Designing a nanobody against a YbaB/EbfC family protein

How do you cover a patch of greasy side chains without stranding the charged ones beside it? That is the problem posed by this site on a YbaB/EbfC DNA-binding family protein from Micromonosporaceae. Its helices and strands present aromatic and aliphatic groups among arginines and acids, which need polar partners if a binder takes away their water. All structures and outcomes here are computed rather than measured: they come from modelling each interface and rating it.

The target sequence: MTGPIEQFRTELEASPISGRSPDGWVQVGRDRHGEISVRIEPGAFRSLSHRQLTDEIRGALTAAVADYSRISDRLFQRWGGAW

The starting nanobody: QVQLQESGGGLVQAGGSLRLSCAASGSTSIILIMGWYRQAPGKEREFVAGIPRGGSTLYADSVKGRFTISRDNAKNTVYLQMNSLKPEDTAVYYCAVLAVDTGNIFGGSSGLYTYWGQGTQVTVSS

Structure prediction before any mutation:
């Protein structure tokens, strides 16, 4: 079945997403192949409590979800006439 | 899993108005795009209107200026206000949503799913 919804899903799934924590200690990403990356800045374990690091990880993941939503909004407009 | 409950259809005279509602429920999903399609007898299902989380709406040309789509993100509910109805608007109207399970965003498959309501009949008489 070929349809605008399926084309939209394919393009969204292939879109890179990323999220950075509010204080910049943690970055997460998913590339166009679905490969996951996590970067924790050097010194995080010495500089942050367990609670602070947990908050930074959660913040990075939350930002990535927001990035995904923003990409879907943009793609919806791009494919809107073909819906 | 997302479950959709549509309401608001019925019989109305030409020139009249109806308001459709569709509530989405599902504890683990983010609803990215909500919208409406319709299918008249003997025709293919066609797009009517859609609204993403950011609120930038799209409409089919045949309904622009007459229909208004809106959503309440807190209730995961989409509405379609249909004004100046014509007999040509007679169709079964389907709620559609595109949702993602947040646990699957980083899982290699996207976890994106399209969900469809059961449909509600709108009949516009002359």
């Amino acid at each position: 079945m070929t349809g605008p919804i399926e084309q939209f899903r394919t393009e969204l799934e292939a879109s890179p997403i990323s999220g950075r924590s509010p204080d910049g200690w943690v970055q997460v990403g998913r590339d166009r192949h679905g490969e996951i990356s996590v970067r924790i800045e050097p010194g995080a374990f010495r500089s942050l409590s367990h609670r602070q690091l947990t908050d930074e990880i959660r913040g990075a993941l939350t930002a990535a979800v927001a990035d995904y939503s923003r990409i879907s909004d943009r793609l919806f407009q791009r494919w809107g006439g073909a819906w | 899993q997302v479950q959709l409950q549509e309401s608001g259809g019925g019989l109305v005279q030409a020139g009249g108005s109806l308001r459709l509602s569709c509530a989405a429920s599902g504890s683990t999903s983010i609803i990215l795009i909500m919208g409406w399609y319709r299918q008249a007898p003997g025709k293919e299902r066609e797009f009517v209107a859609g609204i993403p989380r950011g609120g930038s709406t799209l409409y089919a040309d045949s309904v622009k200026g007459r229909f208004t789509i809106s959503r309440d993100n807190a209730k995961n509910t989409v509405y379609l206000q249909m004004n100046s109805l014509k007999p040509e608007d007679t169709a079964v109207y389907y709620c559609a949503v595109l949702a993602v399970d947040t646990g699957n965003i980083f899982g290699g498959s996207s976890g994106l799913y399209t969900y469809w309501g059961q449909g509600t009949q709108v009949t516009v008489s002359s």

Numbering runs sequentially along each chain, not by an antibody scheme. In the starting model, the nanobody's first binding loop, CDR1, lies against target Phe8, Val65, Ser69, Ser72 and Phe76. CDR2 sits around target Asp73, Phe76 and Gln77, while CDR3 reaches across the target's helices to its Arg30 and Ile36.

Each variant is built on, and compared with, the best design so far, called the template. Its mutations carry forward only if it becomes the new template. Mutated positions always belong to the nanobody.

1. I51L/G54Y/T57I changes CDR2, where the Gly54 backbone hydrogen-bonds to target Asp73, and Ile51 and Thr57 graze target Phe76 and Gln77. The variant is predicted to bind worse. Tyr54 keeps the hydrogen bond and adds packing against target Ser69 and Arg70, while Leu51 and Ile57 make no lasting contact. These contacts do not readily explain the decline.

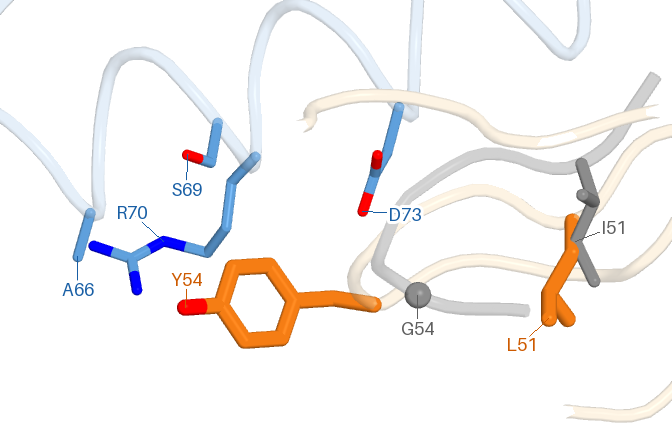
G54Y and I51L near target Ser69, Arg70 and Asp73, with old side chains gray, new ones orange and target residues blue. In every panel, a dashed line is a polar contact in that particular model; some don't hold up in repeat predictions, and the text doesn't count them.

2. I105V/F106R/L112V alters CDR3. Ile105 touches target Arg30, Val65 and Tyr68; Phe106 nestles among target Ile17, Val28, Arg30, Ile36, Leu61 and Ala64; Leu112 lies along target Arg9, Leu12 and Glu13. The predicted effect is negative, and the model cannot place the nanobody reliably. A plausible cause is arginine's charge in a mostly nonpolar pocket that already has an arginine beside it.

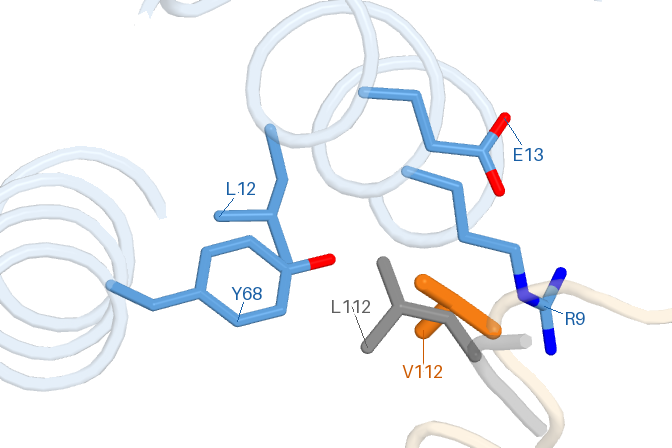
L112V beside target Arg9, Leu12, Glu13 and Tyr68.

3. S110A/L112N replaces a CDR3 serine that hydrogen-bonds to target Glu13, and the leucine lying along target Arg9, Leu12 and Glu13. The pair is predicted to be tolerated, with no clear gain, so the template stays. Ala110 loses its hydrogen bond, but Asn112 forms bonds to target Arg9, Glu13 and Tyr68. At this charged patch, new polar contacts may offset what is lost.

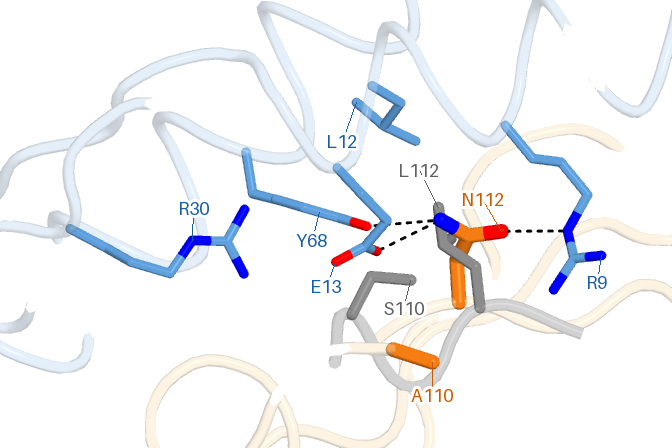
L112N and S110A with target Arg9, Glu13, Arg30 and Tyr68.

4. L32S/L58I swaps two leucines: Leu32 in CDR1 rests on target Ser69 and Ser72, and Leu58 in CDR2 on target Phe76 and Gly80. This variant is predicted to bind worse. No dependable binding geometry emerges, so the reason is uncertain, though serine may cover too little of the target helix.

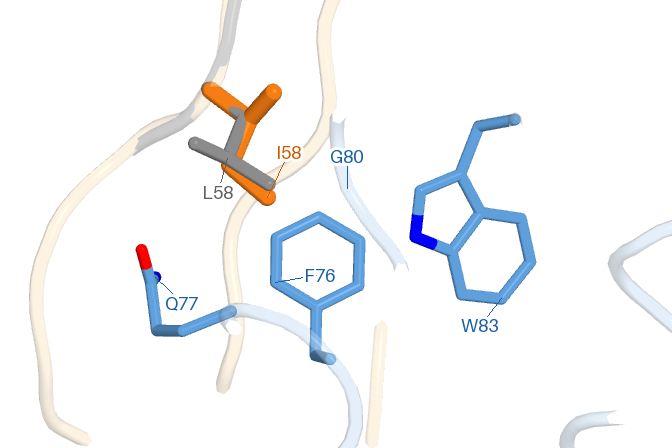
L58I, overlaid on the template's pose, near target Phe76, Gln77, Gly80 and Trp83.

5. L32A/I105R/S110Y changes the leucine on target Ser69 and Ser72, the isoleucine at target Arg30, Val65 and Tyr68, and the serine bonded to target Glu13. The combination is predicted to be severely damaging. The nanobody's placement becomes uncertain. Arg105 might be repelled by target Arg30, but lost packing at position 32 or extra bulk at 110 could also contribute.

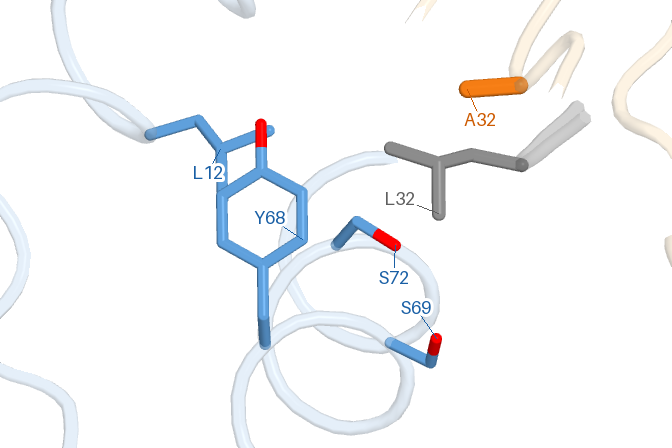
L32A with target Leu12, Tyr68, Ser69 and Ser72.

6. L58A/T102I/I105V involves Leu58, on target Phe76 and Gly80; CDR3's Thr102, which has no stable partner; and Ile105, which covers target Val65 and Tyr68 and makes a backbone hydrogen bond to target Arg30. The variant is predicted to bind better and becomes the template. Ile102 now meets target Val65, while Ala58 and Val105 retain target Phe76 and Tyr68, respectively. The nanobody's Ser110 adds a backbone hydrogen bond to target Tyr68. Nonpolar surface at 102 may help, although no mutation is tested alone.

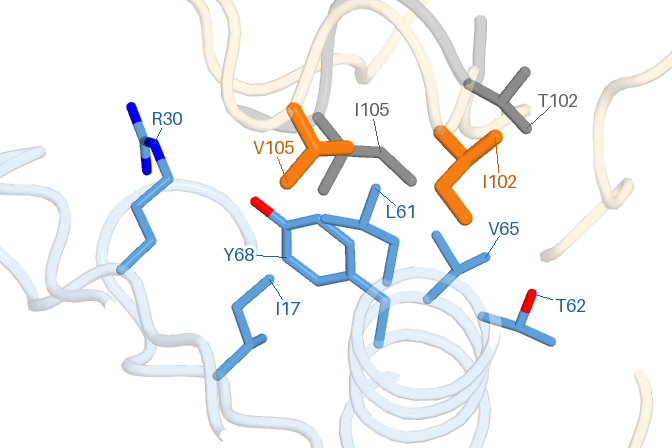
I105V and T102I near target Arg30, Leu61, Val65 and Tyr68.

7. L32F/V105I enlarges Leu32, currently against target Tyr68 and Ser69, and reverts Val105, also on target Tyr68. The predicted effect is neutral, and the template is unchanged. Phe32 additionally reaches target Ser72. Ile105 recovers target Arg30 and Val65, but the nanobody's Ile102 loses that same valine, suggesting that contacts are largely being traded.

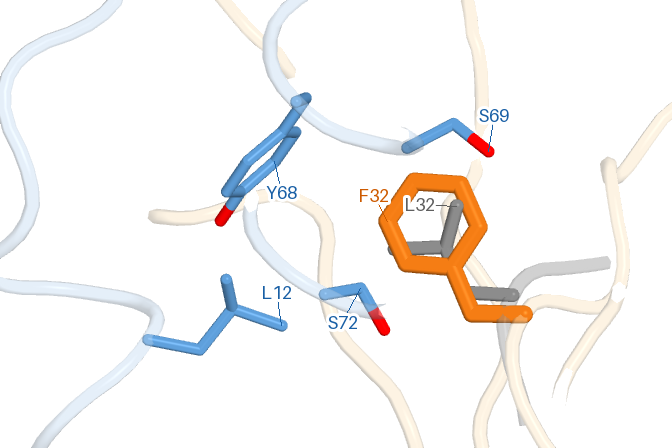
L32F beside target Leu12, Tyr68, Ser69 and Ser72.

8. S29D/G50F changes Ser29 in CDR1, which has no regular contact, and Gly50 in CDR2, which only brushes target Phe76. The pair is predicted to be advantageous and gives the next template. Phe50 packs against target Ile5, Phe76 and Trp83, and Asp29 touches target Val65. The ring probably fills nonpolar space that glycine leaves empty, though the aspartate may share the credit.

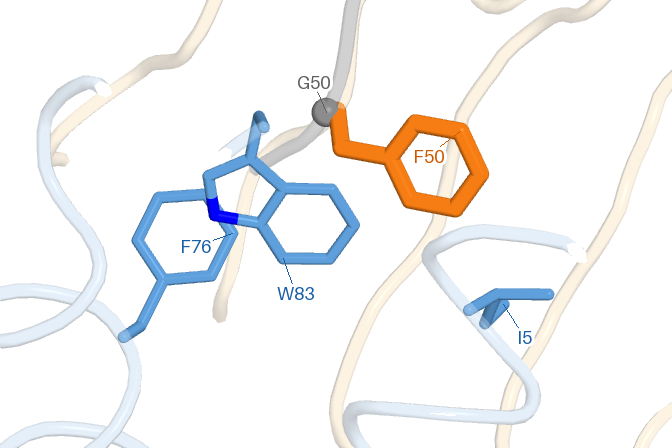
G50F with target Ile5, Phe76 and Trp83.

9. L32S/I102M replaces the leucine on target Ser69 and Ser72, and the isoleucine that now spans target Ala64, Val65 and Tyr68. The variant is predicted to bind much worse. Ser32 hydrogen-bonds to target Ser72, while Met102 retains only target Val65. The new polar bond seems a poor exchange for close packing along this helix.

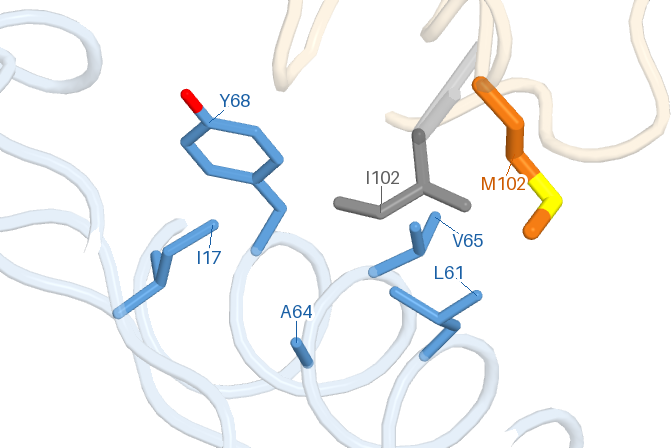
I102M near target Leu61, Ala64, Val65 and Tyr68.

10. L32Y/I33K/G54N alters Leu32, on target Ser69 and Ser72; its neighbor Ile33, amid target Phe8, Phe76 and Trp83; and Gly54, whose backbone bonds to target Asp73. The predicted effect is strongly negative. There is no trustworthy model of the complex, but burying lysine's charge among these rings without an acidic partner is likely to be costly.

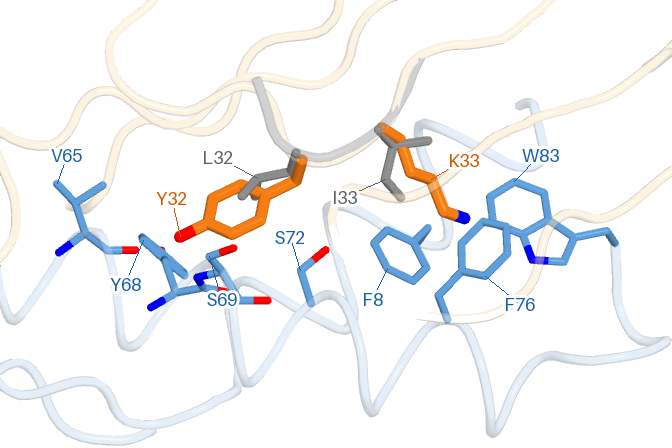
I33K and L32Y, overlaid on the template's pose, with target Phe8, Ser69, Ser72, Phe76 and Trp83.

11. I33L/F106D/T114M changes Ile33, among the same target aromatics; Phe106, against target Val28, Ile36 and Leu61; and CDR3's Thr114, which touches target Ile5 and hydrogen-bonds to target Glu6. The set is predicted to be highly damaging. Leu33 keeps its partners, Met114 keeps only target Ile5, and Asp106 disengages. The nanobody's Tyr37 also loses target Pro4 and Ile5. A carboxylate facing a greasy pocket is the likeliest culprit.

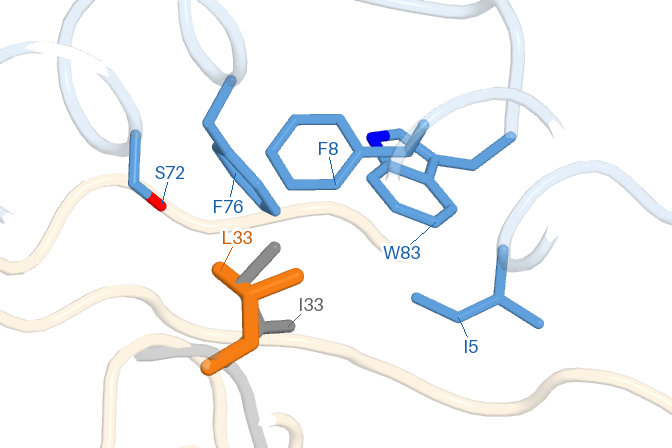
I33L among target Ile5, Phe8, Phe76 and Trp83.

12. I51R/R53G mutates two CDR2 residues at the fringe: Ile51 skims target Phe76, and Arg53 skims target Ser69 and Asp73. The variant is predicted to bind worse. Both positions remain marginal, while the nanobody's Asp29 and Ile102 lose packing and other residues gain some. Local contacts offer little explanation; altered loop shape is one possibility.

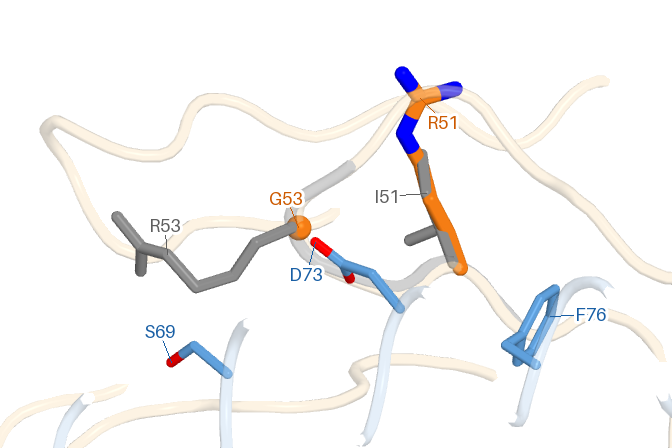
R53G and I51R near target Ser69, Asp73 and Phe76.

13. V105D/S109E puts two acids into CDR3, where Val105 leans on target Arg30 and Ser109 just reaches it. The predicted effect is negative and large. Neither acid forms a salt bridge with that arginine: Asp105 makes only glancing contacts, and Glu109 lies against target Glu13. Like-charge repulsion and lost packing may both contribute.

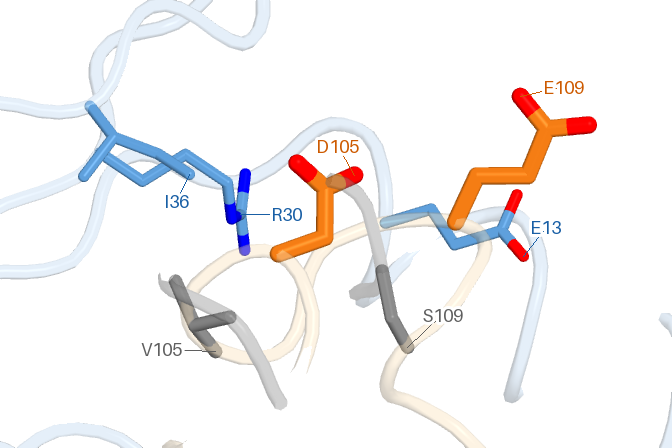
V105D and S109E with target Glu13, Arg30 and Ile36.

14. D29P/L98F/F106M replaces Asp29, on target Val65; CDR3's Leu98, against target Ile5, Phe8 and Arg9; and Phe106, against target Val28, Ile36 and Leu61. The variant is predicted to bind far worse, and its position on the target is unresolved. All three newcomers are nonpolar, so the trouble may be shape: proline restricts the backbone, phenylalanine adds bulk, and methionine lacks a flat ring.

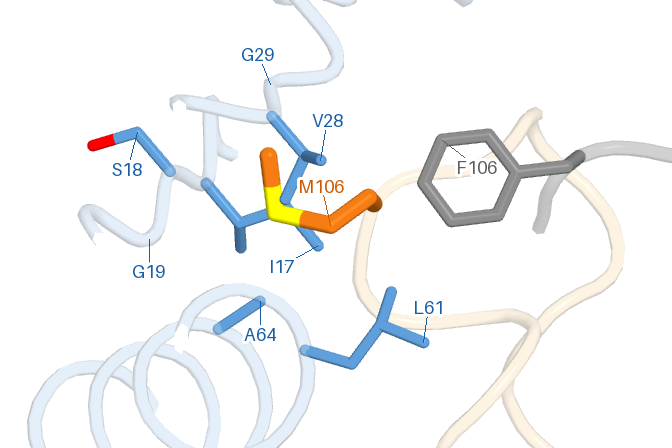
F106M, overlaid on the template's pose, near target Ile17, Val28, Leu61 and Ala64.

15. V97I/Y113E/T114L changes both ends of CDR3. Val97 and Tyr113 lightly touch target Ile5 and Arg9, respectively, while Thr114 contacts target Ile5 and hydrogen-bonds to target Glu6. The predicted effect is positive, making this the template. Leu114 gives up the hydrogen bond but packs across target Ile5, Glu6 and Arg9, whereas Ile97 and Glu113 stay peripheral. Leucine can cover the carbon stems of charged side chains, which may explain the gain, though the three mutations cannot be separated.

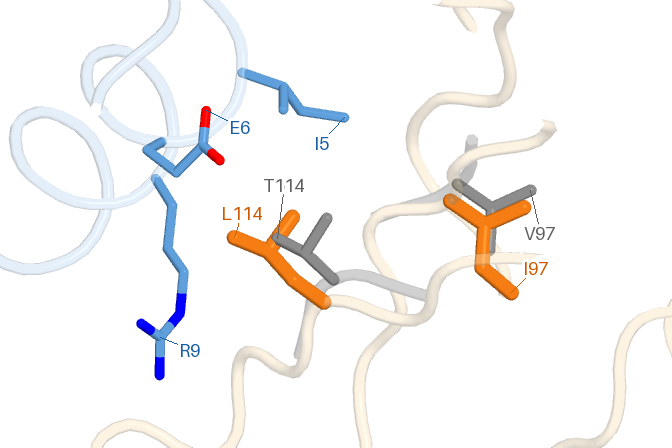
T114L and V97I beside target Ile5, Glu6 and Arg9.

16. I30S/S109G shrinks CDR1's Ile30, which sits on target Val65, and Ser109, at the edge of target Arg30. The pair is predicted to be damaging. Ser30 only grazes target Val65 and Ser69, and Gly109 remains marginal. Reduced cover over the target valine is the simplest reading, although glycine may also loosen CDR3.

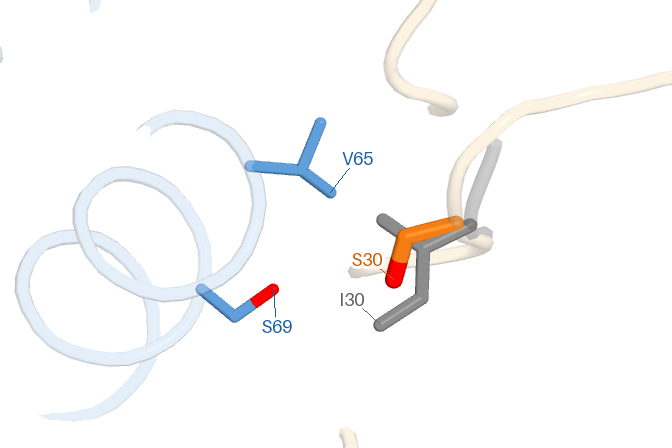
I30S near target Val65 and Ser69.

17. I30K/F106S/S110R changes Ile30, on target Val65; Phe106, on target Ile36 and Leu61; and Ser110, hydrogen-bonded to target Glu13 and Tyr68. This variant is predicted to bind much worse. Arg110 engages target Glu13, Arg30 and Tyr68, but Lys30 and Ser106 find no stable partners. The arginine's contacts apparently cannot compensate for vacating two nonpolar sites.

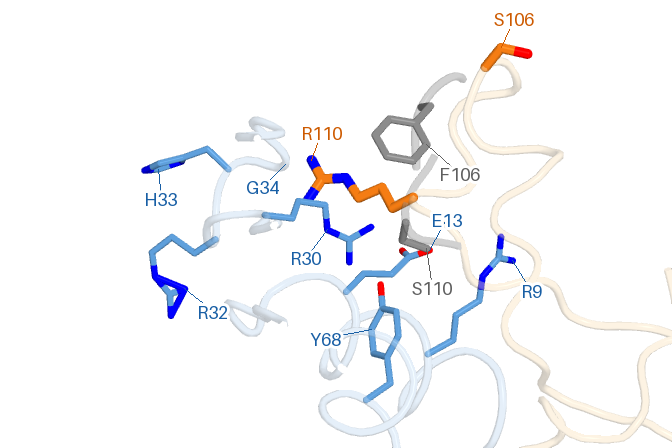
S110R and F106S with target Arg9, Glu13, Arg30 and Tyr68.

18. P52G/L98F replaces CDR2's Pro52, resting on target Phe76, and Leu98, against target Ile5, Phe8 and Arg9. The predicted effect is strongly negative. Gly52 scarcely reaches the target ring, and Phe98, despite its size, keeps only target Ile5. A poorly fitting ring at 98 would agree with variant 14, but losing proline's packing and rigidity could matter too.

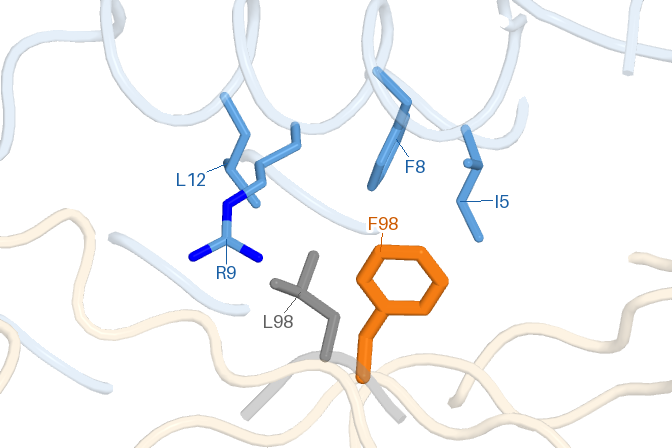
L98F beside target Ile5, Phe8, Arg9 and Leu12.

The best design is variant 15, which carries S29D/G50F/L58A/V97I/T102I/I105V/Y113E/T114L. It is predicted to bind far better than the starting nanobody, and its interface is modelled with confidence.

Its sequence: QVQLQESGGGLVQAGGSLRLSCAASGSTDIILIMGWYRQAPGKEREFVAFIPRGGSTAYADSVKGRFTISRDNAKNTVYLQMNSLKPEDTAVYYCAILAVDIGNVFGGSSGLELYWGQGTQVTVSS

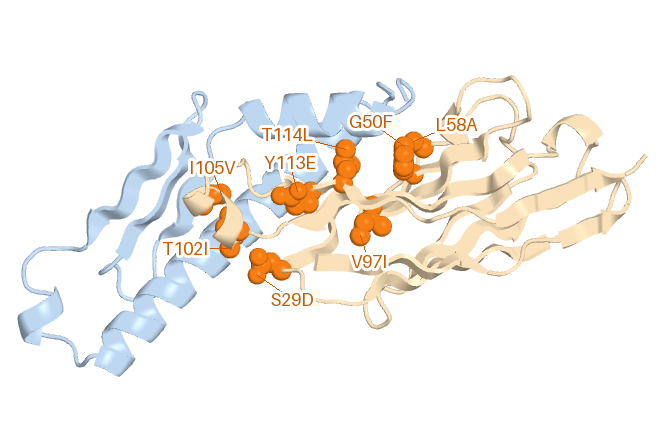
The whole final complex, with the target pale blue, the nanobody pale orange and side chains that differ from the start as orange spheres.

What does this target want from a binder? The predictions favor broad, well-fitted nonpolar packing, though lessons about single positions are inferred from combined mutations. Around target Ile5, Phe8, Phe76 and Trp83, they favor an aromatic ring at nanobody position 50, aliphatic side chains at 33 and 98, and proline at 52, supported by framework Tyr37 and Phe47. Alanine suffices at 58.

Along the target helix from Leu61 to Ser72, the preferred nanobody residues are the branched Ile30, Leu32, Val100 and Ile102, with phenylalanine also tolerated at 32. Near target Ile36 and Leu61, the predictions favor keeping nanobody Phe106, since every variant replacing it fares worse, with valine or isoleucine at 105. By target Glu6, Arg9 and Glu13 there is more latitude: nanobody Leu114 packs well, and Ser110 with Leu112 fares about as well as alanine with asparagine.

The predictions argue against charges at nanobody positions 30, 33, 105 and 106, small side chains at 30, 32 and 52, and phenylalanine at 98. They also discourage adding an acid merely because target Arg30 is close, since target Glu13 lies nearby too.